# Mutating an antibody Fv against a DksA/TraR zinc finger protein

The starting design is an antibody Fv, a heavy chain (HC) paired with a light chain (LC), with no convincing position on its target, a DksA/TraR C4-type zinc finger domain-containing protein from Burkholderiales. Every structure and binding outcome here is computed rather than measured.

Target: MRSLLRHRLDDLERRLLDMSQTIDVLLRESAGDSASGWTARDSVPRSRTVETALSEVRTALARFEDGSYGLCGTCGAPIEPERLASRPQVLRCRFCEQQG

Starting design: VH: QVQLQESGAEVMKPGASVKISCKATGYTSTSYYMEWMKQRPGGGLEYIGEIYPEKGDAYYNEKFKGKATFTADTSSNTAYMQLSSLTSEDSAVYYCARREGFTLYWGQGTTLTVSS VL: DIELTQSPATLSVTPGDSVSLSCRASQSIDLLLHWYQQKSHEPPRLLIKYALARESGIPSRFSGSGSGTDFTLSINSVETEDFGMYFCGQNLNMSYTFGGGTKLEIK

Backbone model:
Amino acid sequence: MRSLLRHRLDDLERRLLDMSQTIDVLLRESAGDSASGWTARDSVPRSRTVETALSEVRTALARFEDGSYGLCGTCGAPIEPERLASRPQVLRCRFCEQQG
Amino acid sequence: QVQLQESGAEVMKPGASVKISCKATGYTSTSYYMEWMKQRPGGGLEYIGEIYPEKGDAYYNEKFKGKATFTADTSSNTAYMQLSSLTSEDSAVYYCARREGFTLYWGQGTTLTVSS
Amino acid sequence: DIELTQSPATLSVTPGDSVSLSCRASQSIDLLLHWYQQKSHEPPRLLIKYALARESGIPSRFSGSGSGTDFTLSINSVETEDFGMYFCGQNLNMSYTFGGGTKLEIK
Repeated sequence: MRSLLRHRLDDLERRLLDMSQTIDVLLRESAGDSASGWTARDSVPRSRTVETALSEVRTALARFEDGSYGLCGTCGAPIEPERLASRPQVLRCRFCEQQG
Repeated sequence: QVQLQESGAEVMKPGASVKISCKATGYTSTSYYMEWMKQRPGGGLEYIGEIYPEKGDAYYNEKFKGKATFTADTSSNTAYMQLSSLTSEDSAVYYCARREGFTLYWGQGTTLTVSS
Repeated sequence: DIELTQSPATLSVTPGDSVSLSCRASQSIDLLLHWYQQKSHEPPRLLIKYALARESGIPSRFSGSGSGTDFTLSINSVETEDFGMYFCGQNLNMSYTFGGGTKLEIK
């Protein structure tokens, strides 16, 4: 159980980093060739969604290191197993997430 | 190059179960995800879920919980999907796809026909 | 769930025409939108990843644009081998969802 969830988090981190790196390459190629049909002006905004997702994944990975993974960051109760199975990066239980 | 070979077409009666296999050949590793997709007549694609064969853990799209069950045999590089309690709405082409990072390597598809 | 809506459902063209296919997401997915081509009796083939990046081996007549919720696949000068189905797909929430597809057919 724990090793699979850790592996899924590692996979998700790699995917998000690959997305970020791919966008960086595309932006550099656009800057070097304005005739290509897309440019930095037309352009890929740096995504707060990717940054937020990475931060969430990193926090979950850090919780593996300190032994608190699977516990709600707000109330300390165990996070629902089905939430972790579908979204291993989740940091709070359902009730605390509803409180905003 | 990695190639995926799915089991052959199936004709099943309502209420039965079927098990579709997906065998990887070529250079492969055990550190990959196997994704499963359903394509209805008319072209719509639906994600069923995934399995991590090395550990045997699976994730299911909520729509397919209780319908689909994933297993894998890493010694034969084969993943399986069982569909239970078949109805005519299960008639579709089913694809397996090996995910490496973002890239999907698709099988050829398994046609399932459920009819009385 | 994130829904992807493709339009038009069918696009009838003559080889040599240039076309645009639309995909709209129900919420922002940034650039996590990918375009696939599916020819008759074949599995889908990745054309464009991350909304903008052509996959290796894909002809330069294919291009992608858009971000957030509104995405376009463009084909400049359609060739006869381009007829078939086109799907958008996304994987922001660690699962895939797909659009309903656009059929590109000969007029």

Numbering is sequential along each chain, not by an antibody scheme. Each round mutates the running best, initially the starting design.

## Round 1

HC G101→N + LC N91→D puts an amide in CDR-H3 and an acid in CDR-L3. Without a settled pose, neither old residue has identifiable partners. By the model's reckoning, the variant binds about as well as the running best, which stays.

HC N101 finds no lasting contact and LC D91 only grazes target M19, apparently too little to anchor the Fv.

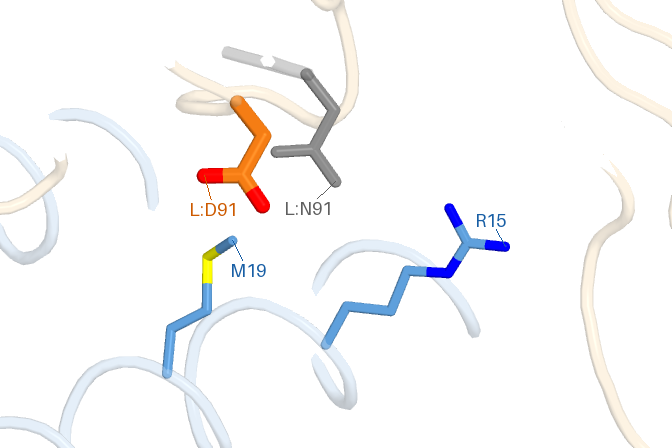
LC N91→D near target R15 and M19, with the old side chain gray, the new one orange and target residues blue. In every panel, a dashed line is a polar contact in that particular model; the text counts only contacts that most of the models share.

## Round 2

HC E50→K + HC D57→E reverses one CDR-H2 charge and lengthens another acid, again at positions with no defined contacts. Following these mutations, the complex shows impaired predicted binding, and both are dropped.

The variant also lacks a reliable pose, so there are no contacts to explain the decline.

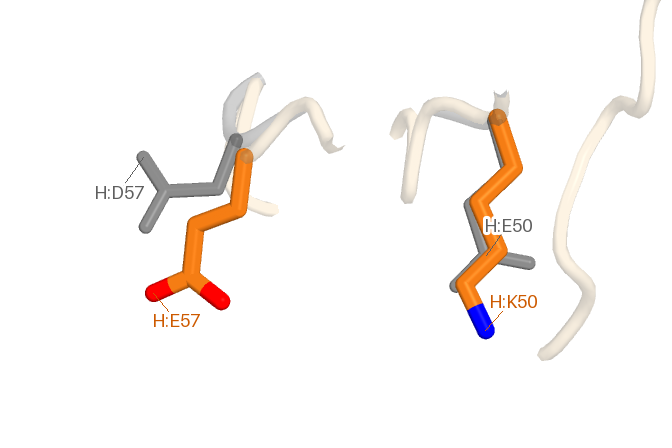
HC D57→E and HC E50→K, with the old binder laid onto the new pose and no target residue close enough to draw.

## Round 3

LC L31→F + LC N91→D combines an aromatic ring in CDR-L1 with the CDR-L3 acid; the old residues have no assignable partners. Relative to the running best, the pair is predicted to bind about the same, and is not kept.

LC F31 lies against target I23, L27 and P45, while LC D91 holds nothing consistently. The ring finds nonpolar company, but that does not seem sufficient in this combination.

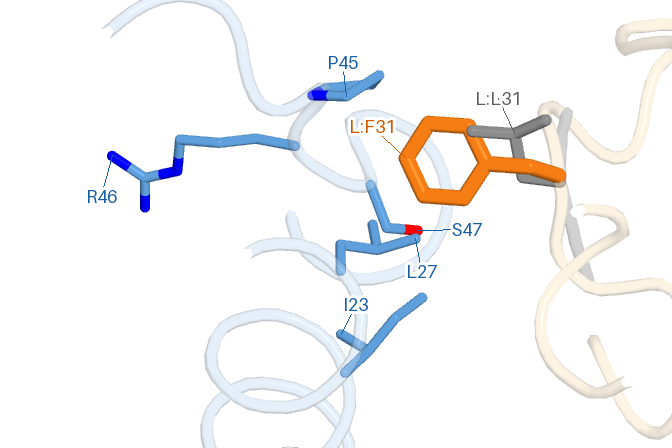
LC L31→F near target I23, L27, P45 and R46, with the old binder laid onto the new pose.

## Round 4

LC D30→L + LC L31→F changes neighbouring CDR-L1 residues in the still unplaced starting design. Following these mutations, the binder is expected to hold the target far more tightly, and it becomes the running best.

LC L30 rests on target M19 and T49, and LC F31 on target M19 and I23. Replacing an acid, which is costly to bury, plausibly lets the loop cover this hydrophobic patch. Round 3 suggests that the leucine matters, but its extra mutation prevents a clean comparison.

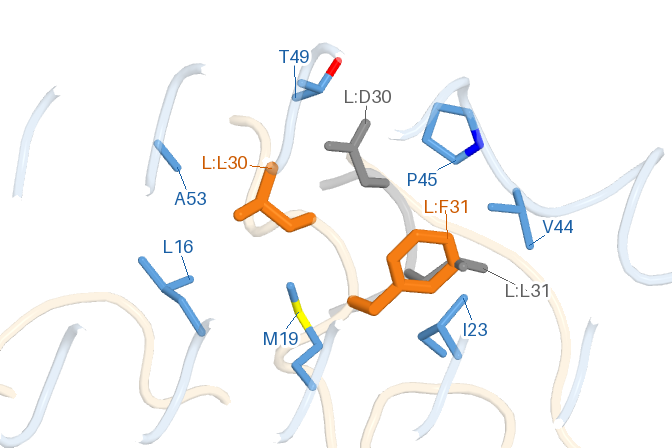
LC D30→L and LC L31→F near target L16, M19, I23 and T49.

## Round 5

In HC G101→N + LC M94→F, the glycine has no stable contact. The CDR-L3 methionine lies against target R8, S86 and P88, with a backbone-to-backbone hydrogen bond to target S86. The variant behaves in the model as an improved binder and is carried forward.

LC F94 keeps those contacts and adds target L12 and R15, while HC N101 brushes target D18. LC L32 and LC N91 now meet target R15, though HC Y33 leaves target D11. The broader ring may fill this site better, but the two mutations cannot be credited separately.

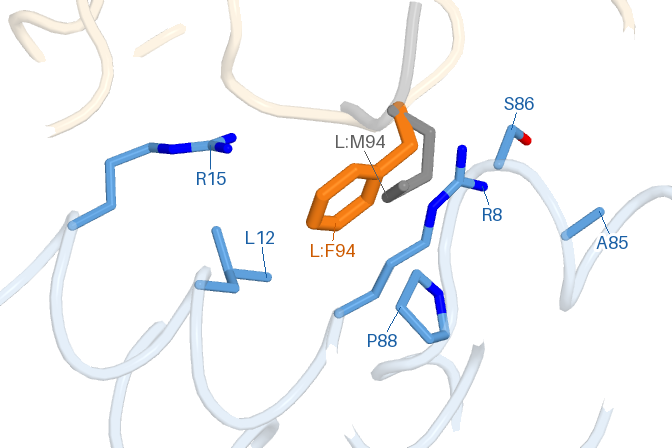
LC M94→F among target R8, L12, R15, S86 and P88.

## Round 6

LC L30→I + LC Y50→V alters the leucine on target M19 and T49, and a CDR-L2 tyrosine that hydrogen-bonds to target D18 and covers D18, M19 and T22. In this variant, predicted recognition of the target is poorer than in the running best, which stands.

LC I30 keeps the leucine's partners, but LC V50 reaches only target M19 and T22. HC N101 picks up a hydrogen bond to target D18, which may not make up for the missing ring and hydroxyl.

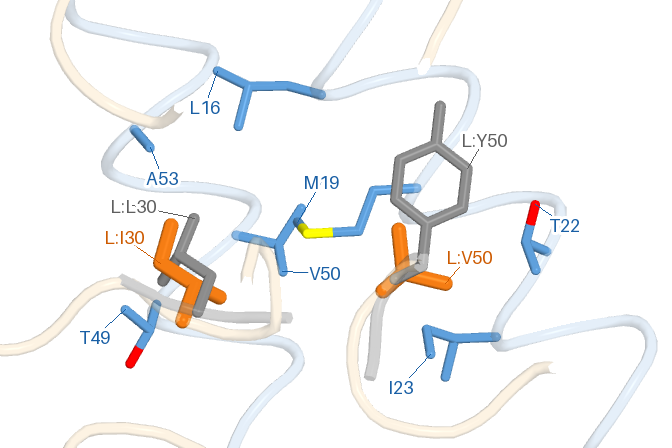
LC Y50→V and LC L30→I near target M19, T22, I23 and T49.

## Round 7

HC Y59→I + LC S95→R replaces a CDR-H2 tyrosine lying on target R8 and A85, and a CDR-L3 serine that skims target S86. The model makes this a weaker binder than the running best, so it is set aside.

HC I59 retains only target R8, and LC R95 gains nothing. LC F94 loses its packing and backbone hydrogen bond with target S86, suggesting that this edge of the interface has loosened.

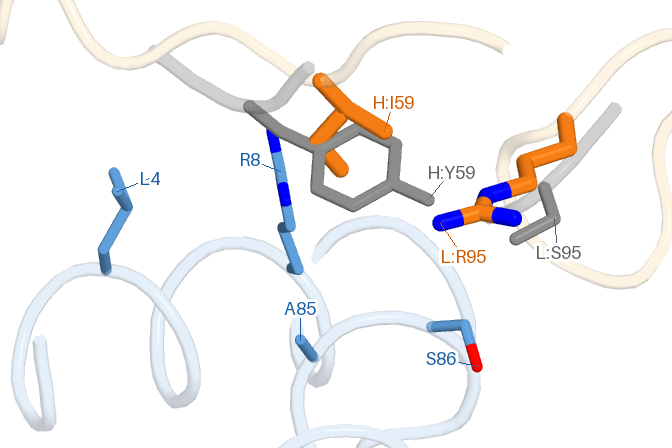
HC Y59→I and LC S95→R near target L4, R8, A85 and S86.

## Round 8

HC E50→K + LC N91→H changes a glutamate salt-bridged to target R8 and an asparagine that lies against target R15, hydrogen-bonding to it through the backbone. The modelled complex shows greatly impaired binding, and neither mutation is kept.

No dependable pose remains. Lysine would put a positive charge beside target R8, and histidine may crowd target R15; either could be responsible.

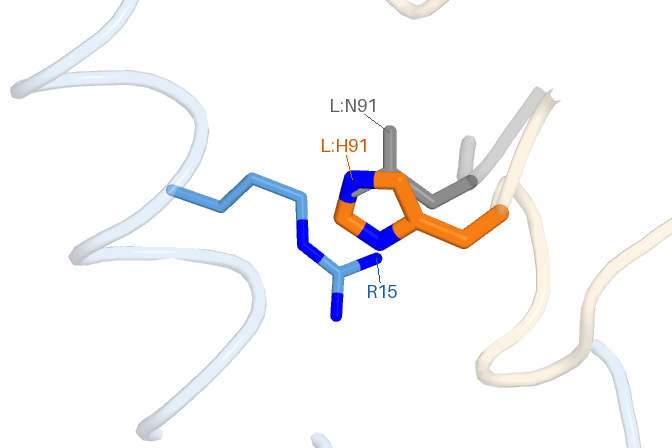
LC N91→H beside target R15, with the variant laid onto the earlier design's pose.

## Round 9

LC L92→Q + LC S95→N changes two marginal CDR-L3 contacts: the leucine grazes target L12 and R15, and the serine target S86. Relative to the running best, the pair is predicted to bind far worse and is discarded.

The new residues make the same faint contacts, and LC F94 stops packing against target S86. That hardly explains so large a drop, though a change in loop shape might.

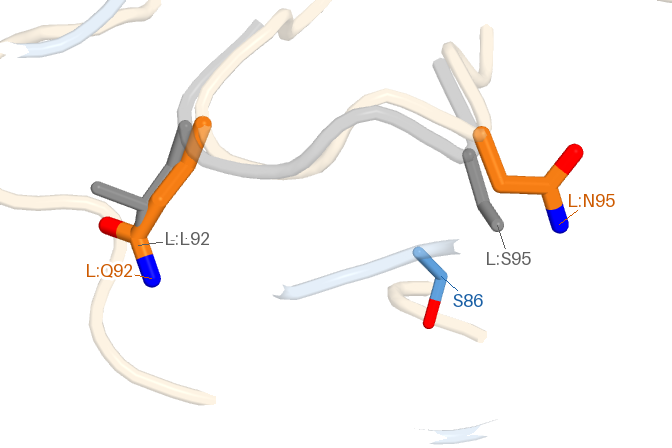
LC L92→Q and LC S95→N near target S86.

## Round 10

LC L30→R + LC L32→W replaces two CDR-L1 leucines, the first on target M19 and T49, the second on target R15 and M19. This binder is expected to hold the target much less tightly, so the leucines stay.

The Fv no longer settles into a clear position. A charge on the hydrophobic patch, a bulky indole beside it, or both could spoil the fit.

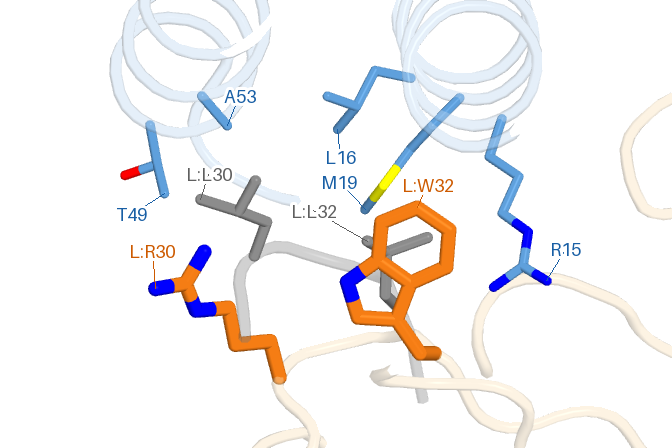
LC L32→W and LC L30→R near target R15, L16, M19 and T49.

## Round 11

HC E100→D + LC S95→P shortens a CDR-H3 acid with no lasting contact and replaces the serine skimming target S86. Computationally, the variant behaves as an improved binder, and it becomes the running best.

HC D100 just reaches target D11, and LC P95 has no steady partner. Elsewhere, HC Y33 hydrogen-bonds to target H7 and regains target D11, although HC E50 now sits near that like charge. HC F102 leaves target R14 and R15, and LC F94 leaves target L12. The benefit looks indirect: proline, common here in kappa chains, may brace CDR-L3, but its effect is not isolated.

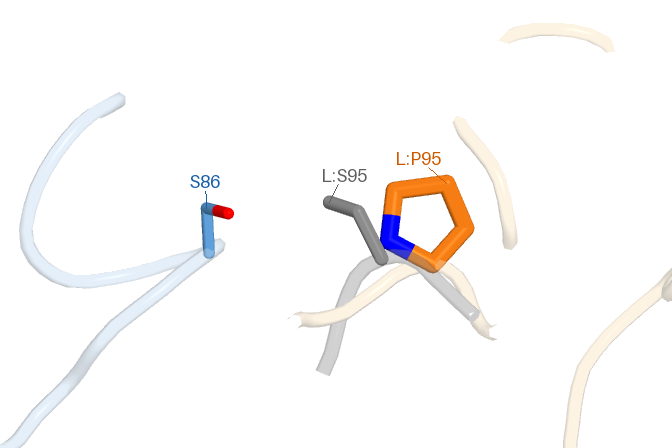
LC S95→P near target S86.

## Round 12

HC D57→E + LC N91→T changes an aspartate resting on target L4 and the asparagine against target R15. Predicted recognition is poorer than in the running best, and the pair is dropped.

HC E57 adds hydrogen bonds to target S3 and the L4 backbone, and LC T91 preserves the asparagine's contacts. However, HC N101 loses a hydrogen bond to the target R15 backbone, and HC Y33 shifts its bond to the backbone of target H7. Gains at the rim may not offset these rearrangements.

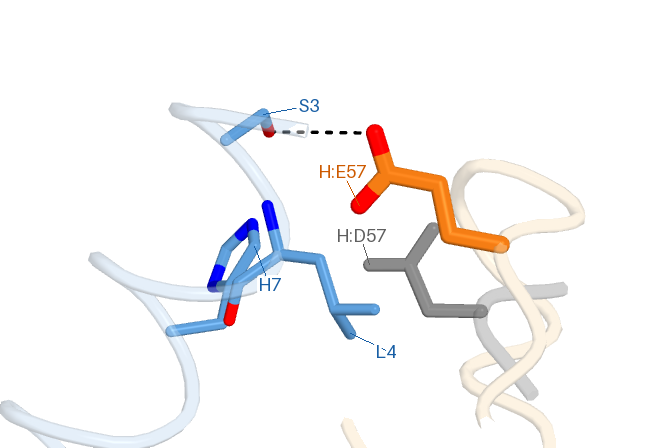
HC D57→E near target S3, L4 and H7.

## Round 13

LC L32→M + LC Y50→W replaces the leucine on target R15 and M19 and the tyrosine spanning target D18, M19 and T22. By the model's reckoning, this is a weaker binder, so the running best stands.

LC W50 still hydrogen-bonds to target D18 and also reaches target R15, while LC M32 trades target R15 for L16. HC N101 loses its bond to the target R15 backbone, and LC F31 leaves target V50. The larger ring or longer methionine may be displacing neighbours.

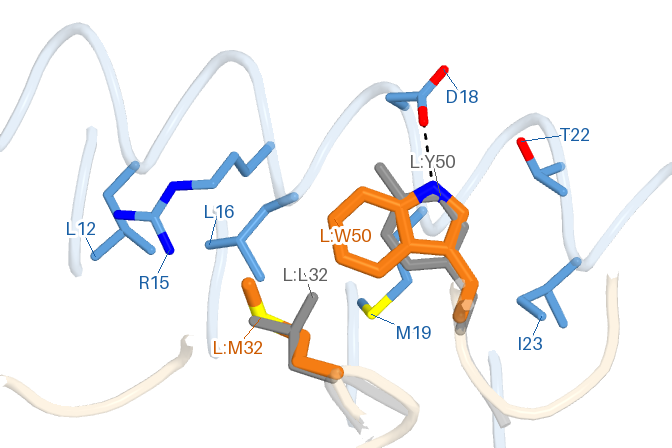
LC Y50→W and LC L32→M near target R15, L16, D18, M19 and T22.

## Round 14

HC N101→K + LC Y50→F changes an asparagine that lies on target R15 and D18 and bonds to the R15 backbone, plus the tyrosine bonded to target D18. The complex shows impaired binding in the prediction, and neither mutation is retained.

LC F50 keeps the packing but cannot make the hydrogen bond, and HC K101 finds no stable partner. LC L32 and LC N91 also stop packing on target R15. The likely cost is a weakened polar network around target R15 and D18.

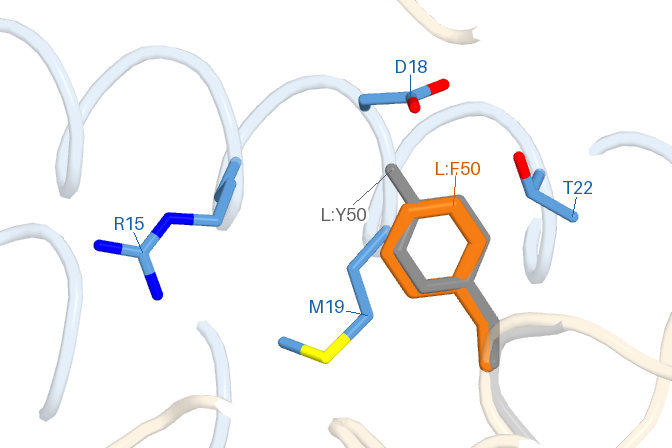
LC Y50→F near target R15, D18, M19 and T22.

## Round 15

HC R99→Y + LC L52→Y replaces a CDR-H3 arginine, salt-bridged to target D11 though near the like-charged target R15, and a CDR-L2 leucine on target I23. Relative to the running best, the pair is predicted to bind far worse and is rejected.

The pose shifts. LC Y52 spreads over target I23, L26 and P45, and LC K49 pairs with target D18, but HC Y99 holds nothing steadily. The hydrogen bonds from HC Y33 and HC N101 disappear. Losing the original salt bridge is a plausible cause, although the added LC bulk could also move the Fv.

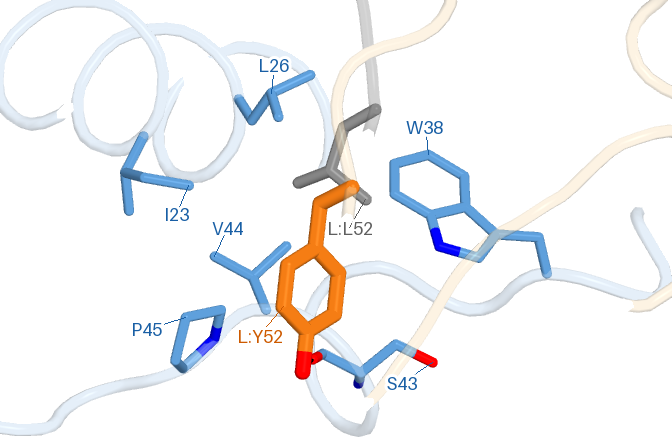
LC L52→Y near target I23, L26, W38 and P45.

## Round 16

LC F94→S + LC Y96→W changes the phenylalanine lying on target R8 and S86, and a CDR-L3 tyrosine hydrogen-bonded to target R15. This binder is expected to hold the target less tightly, leaving the running best in place.

LC S94 keeps the backbone bonds to target S86 and hydrogen-bonds to target R8, but no longer packs against that arginine. LC W96 merely brushes target R15, and HC N101 loses its bond there. Giving up both ring packing and polar contacts probably accounts for the decline.

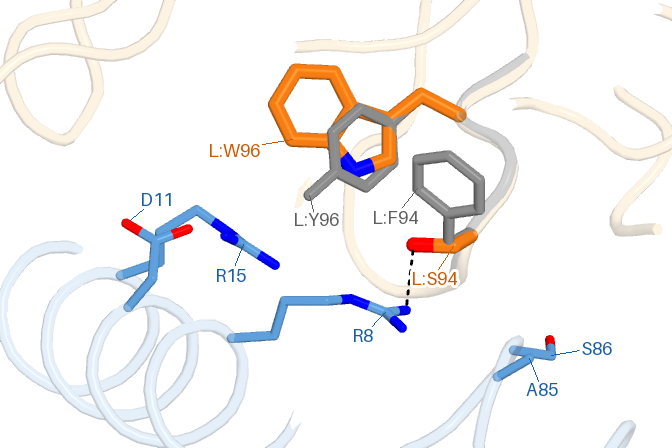
LC F94→S and LC Y96→W near target R8, D11, R15 and S86.

## The best design and what the target wants

The best design overall is the round 11 variant: HC E100→D + HC G101→N + LC D30→L + LC L31→F + LC M94→F + LC S95→P. Its interface is confidently modelled, and its predicted binding is far better than the start's.

Final design: VH: QVQLQESGAEVMKPGASVKISCKATGYTSTSYYMEWMKQRPGGGLEYIGEIYPEKGDAYYNEKFKGKATFTADTSSNTAYMQLSSLTSEDSAVYYCARRDNFTLYWGQGTTLTVSS VL: DIELTQSPATLSVTPGDSVSLSCRASQSILFLLHWYQQKSHEPPRLLIKYALARESGIPSRFSGSGSGTDFTLSINSVETEDFGMYFCGQNLNFPYTFGGGTKLEIK

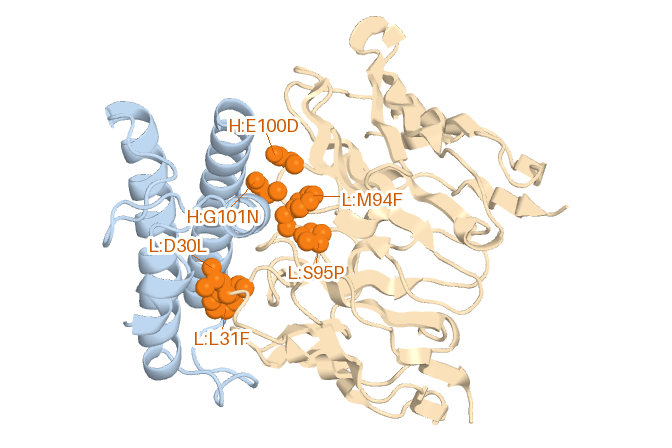
The whole final complex, with the target pale blue, the binder pale orange and side chains that differ from the start as orange spheres.

The predictions favor hydrophobic cover for target M19, I23, T49 and V50, supplied by leucines at LC 30, 32 and 52 and phenylalanine at LC 31. Next to that patch, they favor tyrosine at LC 50, which combines packing with a hydrogen bond to target D18. Variants carrying valine, phenylalanine or tryptophan there all fare worse.

The charged helical surface calls for matched polar partners: HC R99 for target D11, HC Y33 for target H7, and HC N101, LC N91 and LC Y96 around target R15. Target R8 is covered by the rings of HC Y59 and LC F94, with the latter's backbone bonded to target S86 and proline following it in the loop.

The predictions argue against charge at LC 30, lysine at HC 50 or 101, extra bulk at LC 32, and surrendering the HC R99 salt bridge. Even lightly contacting CDR-L3 positions such as LC 92 and 95 deserve care. Because mutations came in pairs, these preferences are inferences about combinations, and added contacts alone do not guarantee better predicted binding.